The target is a proteinase inhibitor I42 chagasin domain-containing protein from Mycobacteriaceae.

Target sequence: MALSLTERDDGRRIDVRVGDTIELRLPENAPAGYRWGVDSLDERLLELTETYGDYPGATGSAGVACFQLRVRAPGESVLRLDYRRSWEGDAGVLTRFSVEIAASSE

Starting nanobody, numbered sequentially along the chain: EVQLVESGGGVVQPGGSLRLSCAASGFTFNDDAVYWYRQAAGIERELIATIGGGGLIDYVDSVKGRFTISRDNSENTMYLQMNSLRAEDTGLYYCARRTWEPALTLYWGQGTLVTVSS

Computed backbone of the complex, before any changes:
């Protein structure tokens, strides 16, 4: 089964099954230098299979950061991503996205 | 109009406790992610605690185990209980609300000052 998550899912518990795929789409202001990055991912539960930006080619606008995941094993963990400016190096996290992934074997 | 008003800051000795409040108007906390940030002099604001829209609570490592974020939706108020305060916790503390319009937007209060010293 394929699930789609957005910024509206922040802080929620997401029930999934092993073999499910997850597409996470988060608004991203790349022209201003902000990027989403994975801060915490339990690799025993989840496989990050692809990351990419979806920028429709319009001038000046924000796009969407896309993260594709596959559920590999049953269990529970928190998937966490941080939003920060990429060109400032160690600049602090501006905001965060987190969901609790609860995976069952079926 | 969205407004956030922080209160409860003050001067406290190391090892002490404070409880900060954040009163909201112009929106309700129910479905929005809400945050506490802090800013020491000369440093950018840093995220320290989060309640996501679905209720998941998260902390940065430097405050985990010492700070507790909570909210009271009936009073439209968020709290930060700070225990075991250290000198490095000194700073201006802000609550914030996240929306997306069309990009991620954070709304801030004026902040409340916490000073940890003798």

All structures here are modeled, so read every effect on binding as a prediction rather than a measurement.

## Trial 1: L104P

L104, in the binder's CDR3 loop, rests against target Y83 and T95. L104P is predicted to tighten the binder's hold, and this variant becomes the incumbent, the design on which further replacements are made.

Proline keeps target Y83 and trades T95 for P27 and W36, while binder A103 gains target E28 and N29. Binder G55 loses a backbone hydrogen bond to target G11. The compact proline ring probably suits the aromatic patch and restrains the loop in a useful shape.

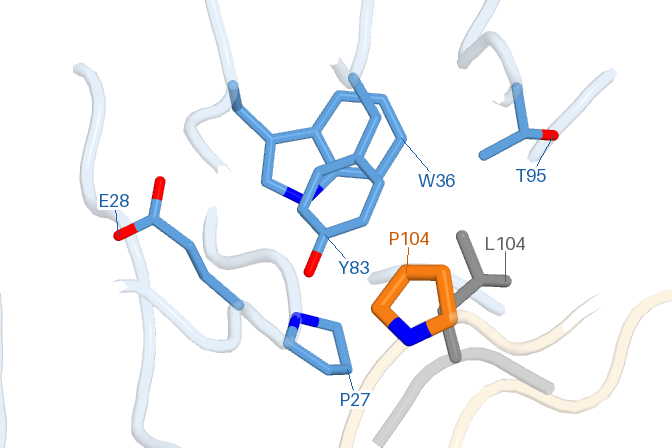
L104P beside target P27, W36, Y83 and T95, with the old side chain gray, the new one orange and target residues blue. Throughout, dashed lines are the polar contacts of just the one model drawn; the description keeps to bonds found in a majority of the models.

## Trial 2: A103D/L106A

In CDR3, A103 touches target E28 and N29, and L106 touches target L94. The modeled interface of A103D/L106A is worse than that of the incumbent, which stays.

D103 forms a hydrogen bond to target N29 but leaves E28, and A106 makes no lasting contact. The new bond may not repay the lost packing, though either replacement could be responsible.

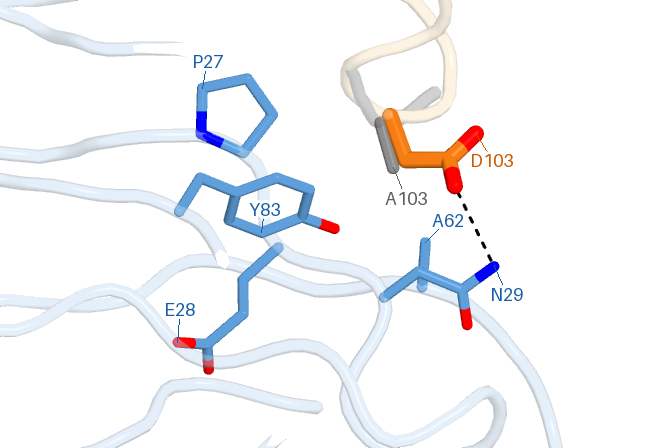
A103D near target P27, E28 and N29.

## Trial 3: F29D/L106V

Binder F29, in CDR1, has no stable contact with the target, while L106 lies against target L94. The F29D/L106V variant is predicted to bind more avidly than the incumbent and takes its place.

D29 also makes no stable contact. V106 retains target L94, which now packs with binder W108 instead of Y37. Valine may leave room for this rearrangement while keeping a contact that alanine cannot reach, but its effect cannot be separated from that of F29D.

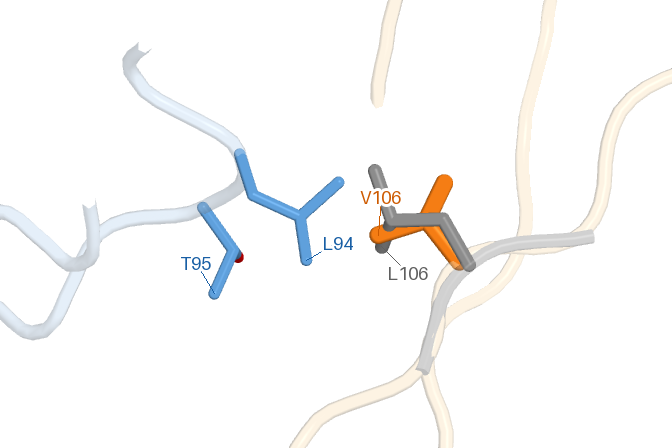
L106V beside target L94 and T95.

## Trial 4: G53L/G54H

The CDR2 glycines G53 and G54 both form backbone hydrogen bonds with target D10. With G53L/G54H, predicted engagement with the target fades, so the glycines stay.

Both bonds survive. L53 adds packing with target R8 and D10, while H54 bonds to the backbone of target R8 and touches D9, G11 and R12. These gains do not explain the result. Perhaps the turn needs backbone angles that glycine adopts most easily.

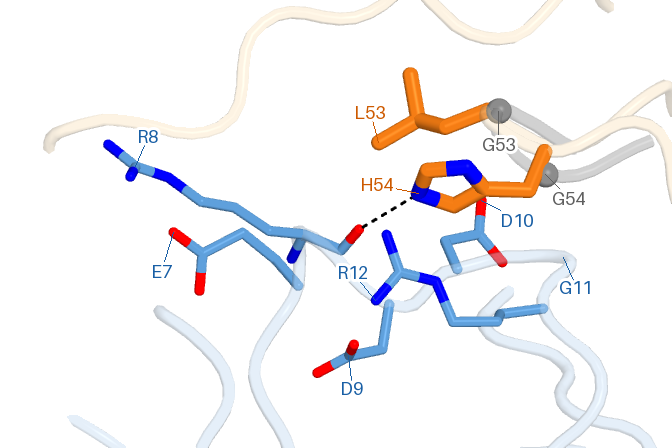
G53L/G54H along target residues E7 through R12.

## Trial 5: P104L/V106L

Binder P104 meets target P27, W36 and Y83, and V106 meets target L94. Restoring both leucines with P104L/V106L renders the binder far less potent in predicted binding, and the incumbent stands.

L106 still touches target L94, but L104 returns to target Y83 and T95, and binder A103 loses its partners. Binder E101 is no longer close to the like charge of target E7, evidently too little compensation. The pattern reverses trial 1, supporting the idea that proline positions the loop.

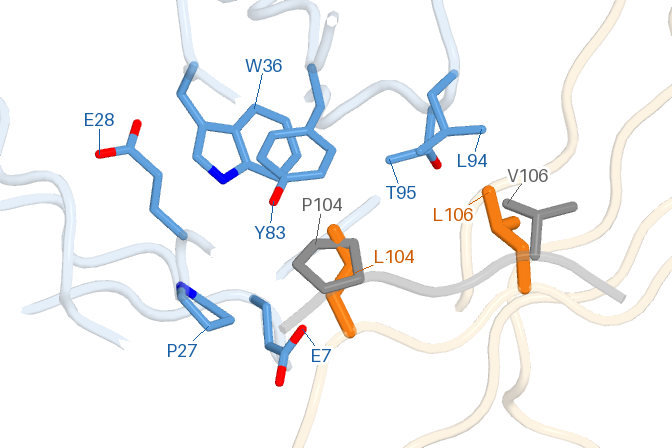
P104L/V106L with target P27, W36, Y83, L94 and T95.

## Trial 6: L56K/V106Q

L56, in CDR2, bonds to the backbone of target G11 and lies against G11, V78, S98 and V99. Binder V106 covers target L94. Modeling L56K/V106Q suggests much poorer binding, and the pair is dropped.

The variant has no reliable placement on the target, so its contacts cannot be read. Putting charged or polar groups at two largely nonpolar contacts is a plausible cause.

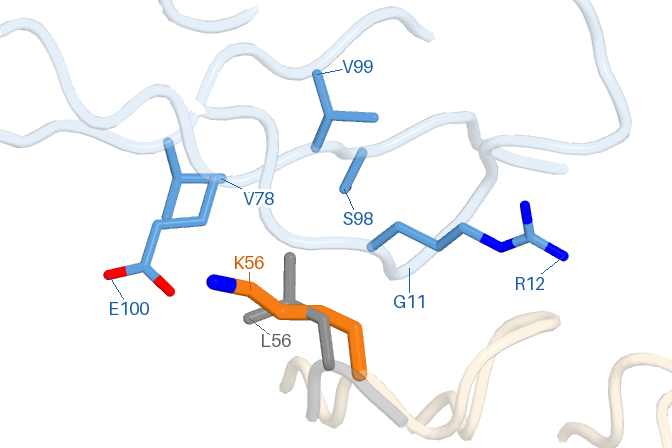
L56K, overlaid on the incumbent's pose, near target G11, V78, S98 and V99.

## Trial 7: L56F/D58E

Binder L56 occupies the patch around target V78 and V99, and nearby D58 forms a salt bridge with target R80. L56F/D58E leaves the predicted hold far looser than the incumbent's and is set aside.

The model settles on no trustworthy arrangement. Both replacements preserve the general chemistry but add size, which suggests that shape and reach matter at one or both positions.

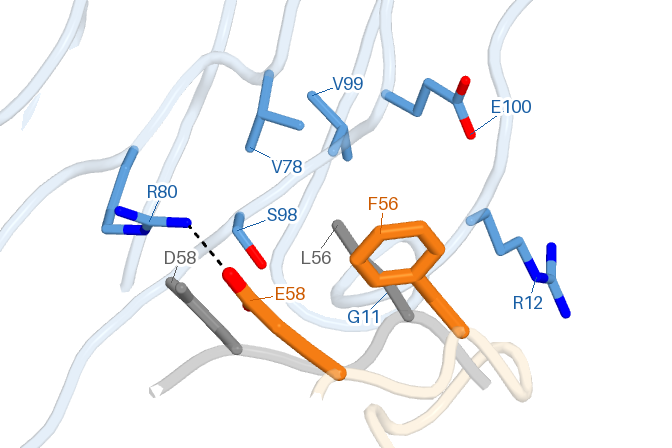
L56F/D58E with target G11, V78, R80 and S98.

## Trial 8: G52A

G52, in CDR2, only grazes target D10 and G11. The computed interface for G52A is worse than the incumbent's, so glycine remains.

Alanine packs against target D10, but binder G53 loses its backbone hydrogen bond to that residue. Even a methyl group seems enough to disturb the pairing of the two backbones.

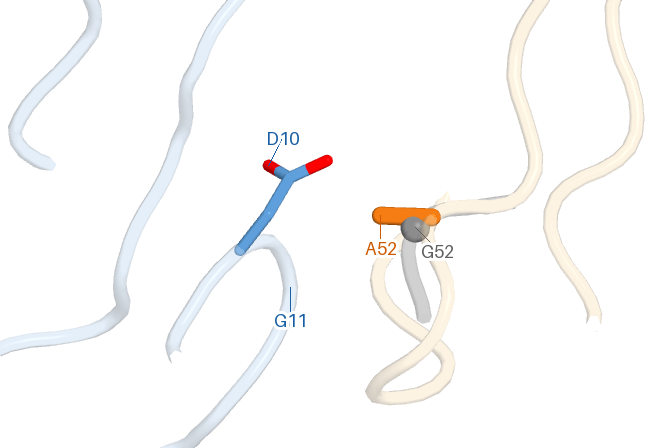
G52A beside target D10 and G11.

## Trial 9: N30I/Y35L

In CDR1, N30 has no persistent target contact, and Y35 lightly brushes target D10, T95 and R96. The N30I/Y35L variant is expected to bind more avidly and becomes the incumbent.

I30 gains no steady partner, and L35 only skims target T95. The contacts do not explain the gain, and neither replacement can take the credit alone.

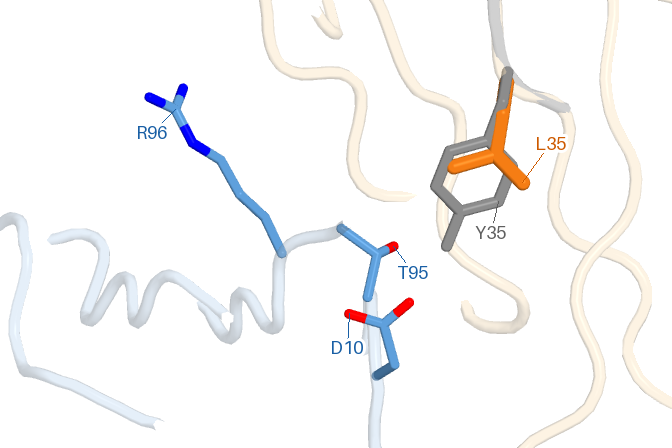
Y35L near target D10, T95 and R96.

## Trial 10: G53Y/P102E

Binder G53 bonds to the backbone of target D10, while P102, in CDR3, sits at the edge of target P27, E28, A62 and G63. Predicted engagement fades sharply with G53Y/P102E, and the incumbent is kept.

No dependable binding mode emerges. Tyrosine may crowd the CDR2 turn, or glutamate may loosen CDR3 while bringing negative charge toward target E28.

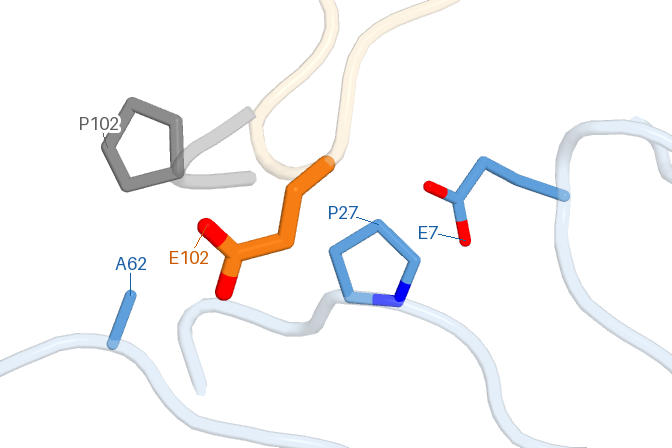
P102E, superimposed on the incumbent's pose, with target E7, P27 and A62.

## Trial 11: G52L

Binder G52 makes only glancing contact with target D10 and G11. G52L is predicted to render the binder less potent at binding and is not carried forward.

Leucine reaches target D10, G11 and S98. However, binder G53 loses its backbone bond to target D10, G55 loses the bond to target G11 that the incumbent has regained, and L56 leaves target V99. As with alanine, side-chain packing appears to come at the expense of backbone pairing.

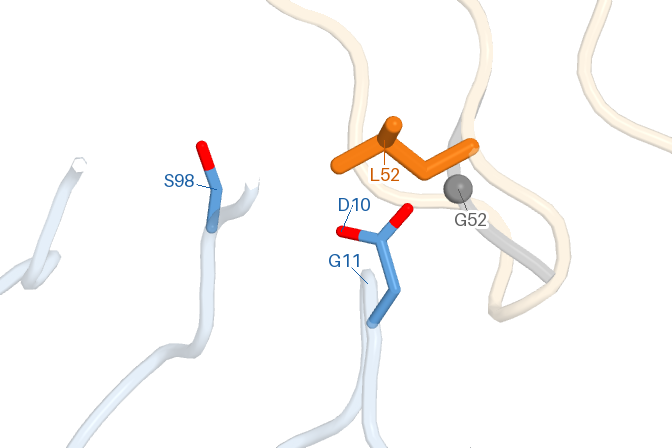
G52L beside target D10, G11 and S98.

## Trial 12: P102W/A103L

Binder P102 skims target P27, E28, A62 and G63, and A103 rests on target E28 and N29. Modeling P102W/A103L suggests far poorer binding, leaving the incumbent in place.

W102 packs against target A62, and L103 adds target P27 and A62 to alanine's contacts. Binder E101 also parts from target E7. None of this accounts for the large decline, though losing proline's rigidity or adding bulk may strain the loop.

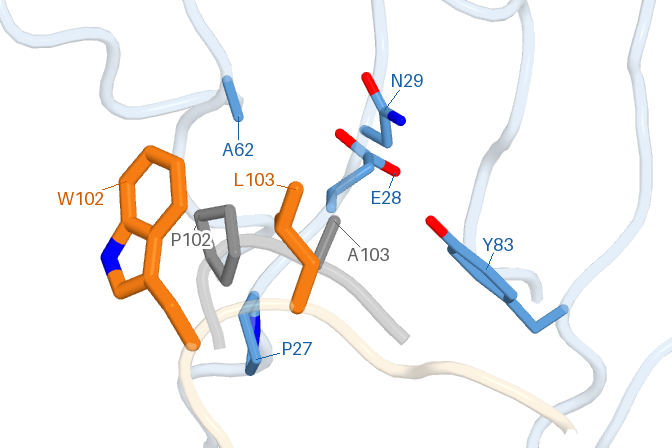
P102W/A103L with target P27, E28, N29 and A62.

## Trial 13: G54L/P104Y

Binder G54 pairs with the backbone of target D10, and P104 nestles among target P27, W36 and Y83. G54L/P104Y leaves the modeled hold much looser, and neither replacement is kept.

The variant cannot be placed with confidence. It removes both a turn glycine and a loop proline, so the shape of either loop could be at fault.

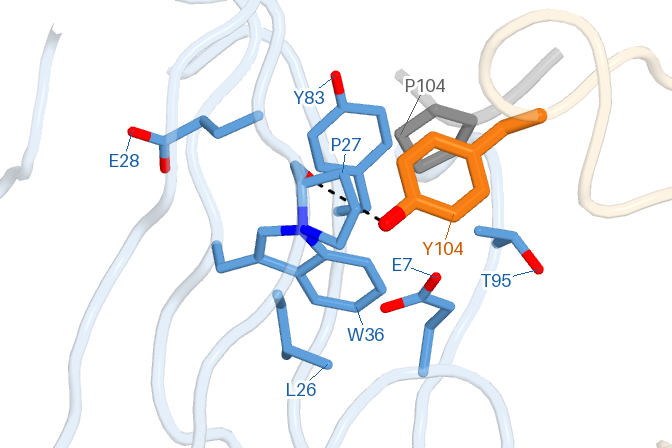
P104Y near target P27, W36, Y83 and T95.

## Trial 14: E101L/P104M

In CDR3, E101 lies near target E7, another negative charge, and P104 contacts target P27, W36 and Y83. The predicted interface for E101L/P104M is far worse than that of the incumbent, which remains.

L101 removes the charge pairing but finds no steady contact. M104 trades target P27 for T95, binder A103 loses target E28 and N29, and binder W100 loses target D10. Methionine thus resembles leucine at 104, and a shifted loop may outweigh any relief from repulsion.

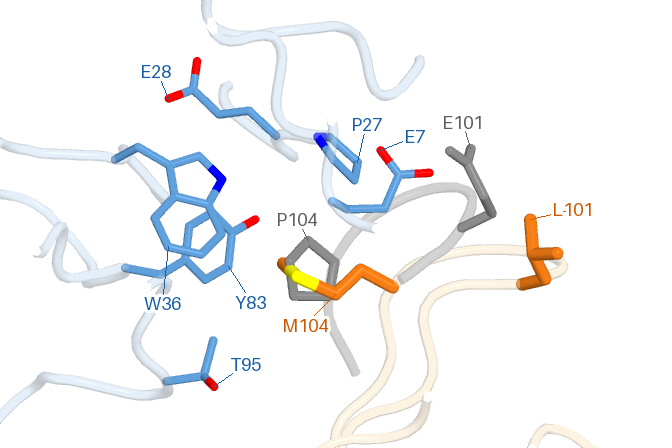
E101L/P104M with target E7, P27, W36, Y83 and T95.

## Trial 15: L56V/P104G

Binder L56 spans target G11, V78, S98 and V99, while P104 sits against target P27, W36 and Y83. The L56V/P104G variant is expected to bind far less avidly than the incumbent and is discarded.

Its position on the target is uncertain. Valine may be too short for its patch, and glycine gives up both the packing surface and the stiffness of proline.

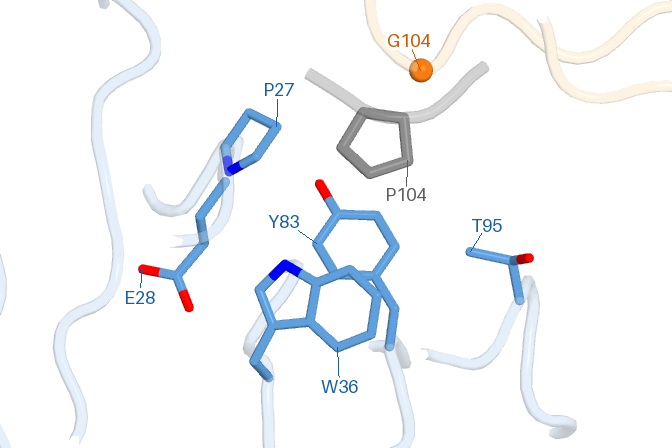
P104G, laid over the incumbent's pose, near target P27, W36 and Y83.

## Trial 16: D31I/T105E

Neither D31 in CDR1 nor T105 in CDR3 touches the target consistently. With D31I/T105E, predicted engagement intensifies, and the variant becomes the incumbent.

The new residues make no consistent contact either, so the interface offers no direct explanation. An indirect effect on loop shape or charge distribution, from either replacement, is possible.

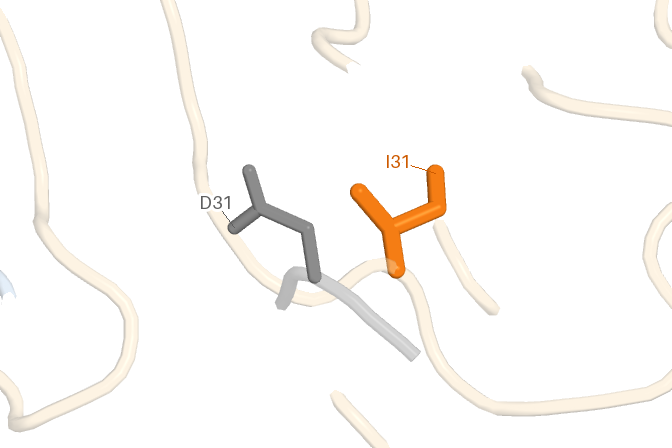
D31I, with the earlier binder laid onto the new pose and no target residue close enough to draw.

## Trial 17: D58M/P104V

Binder D58 has its salt bridge to target R80 and now a hydrogen bond to target S98, while P104 touches target P27, W36 and Y83. D58M/P104V is predicted to make the binder much less potent at binding, so the incumbent holds.

M58 lies against target V78 and R80 but makes neither polar bond, and V104 misses target W36. Binder L56 loses target V78, and binder A103 loses target E28. Nonpolar packing probably substitutes poorly for the salt bridge, although the loss of proline may matter as much.

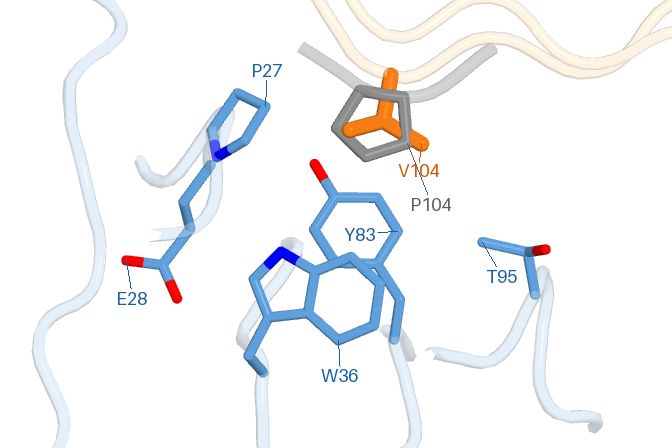
P104V beside target P27, E28, W36 and Y83.

## Trial 18: G52L/L56M

Binder G52 just reaches target D10 and G11, and L56 covers target G11, V78, S98 and V99. Modeling G52L/L56M suggests poorer binding, and the incumbent is retained.

L52 contacts target D10, G11 and S98, while M56 keeps its backbone bond but exchanges target V78 for E100. Binder G53 and G55 lose their backbone bonds, and D58 loses its bond to target S98. G52L alone breaks the same backbone bonds, so it may explain much of the decline.

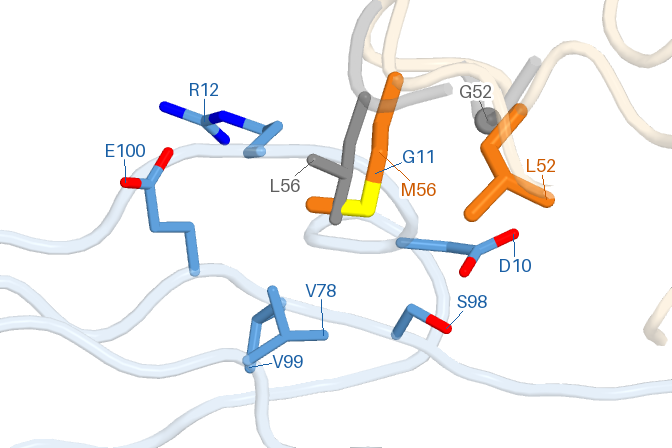
G52L/L56M with target D10, G11, V78, S98 and E100.

## What the predictions favor

The best design is the incumbent from trial 16, carrying F29D/N30I/D31I/Y35L/L104P/T105E/L106V. Its interface is modeled with confidence, and it is predicted to bind far better than the starting nanobody.

Final sequence: EVQLVESGGGVVQPGGSLRLSCAASGFTDIIDAVLWYRQAAGIERELIATIGGGGLIDYVDSVKGRFTISRDNSENTMYLQMNSLRAEDTGLYYCARRTWEPAPEVYWGQGTLVTVSS

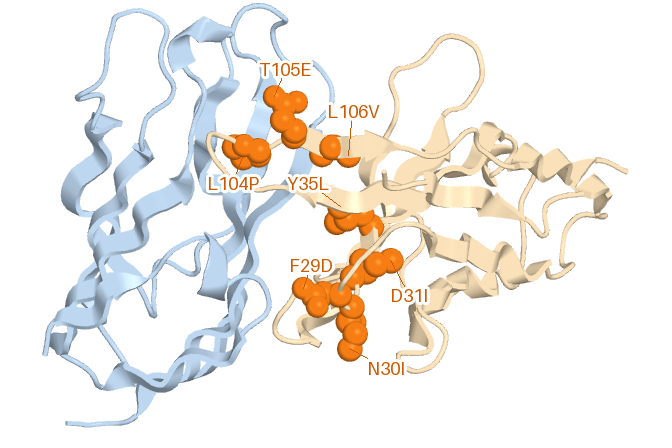
The final complex, with the target pale blue, the binder pale orange and side chains that differ from the start as orange spheres.

In CDR3, the predictions favor a compact, rigid proline at 104 against target P27, W36 and Y83, the only gain traced to a single replacement. Beside it, a small A103 meets target E28 and N29. A modest hydrophobic residue at 106 joins binder W108 on target L94, whose backbone bonds to binder Y37. Binder R98 forms a salt bridge with target D10, W100 lies against target E7, D10, P27 and W36, and framework L47 meets target T95 and R96, though no trial tests these three.

In CDR2, the predictions favor glycines from 52 to 55, which let the backbone pair with target D10 and G11. They also favor leucine at 56 for the patch around target V78 and V99, and aspartate at 58 for target R80 and S98, although the evidence for these two comes from paired replacements.

The changes to avoid are side chains in the glycine turn, bulk at 102 and 103, polar groups at the nonpolar contacts, and loss of P104. Extra contacts alone do not ensure better predicted binding. The room for change appears to lie in CDR1 and at 105, where replacements with little or no target contact accompany predicted gains.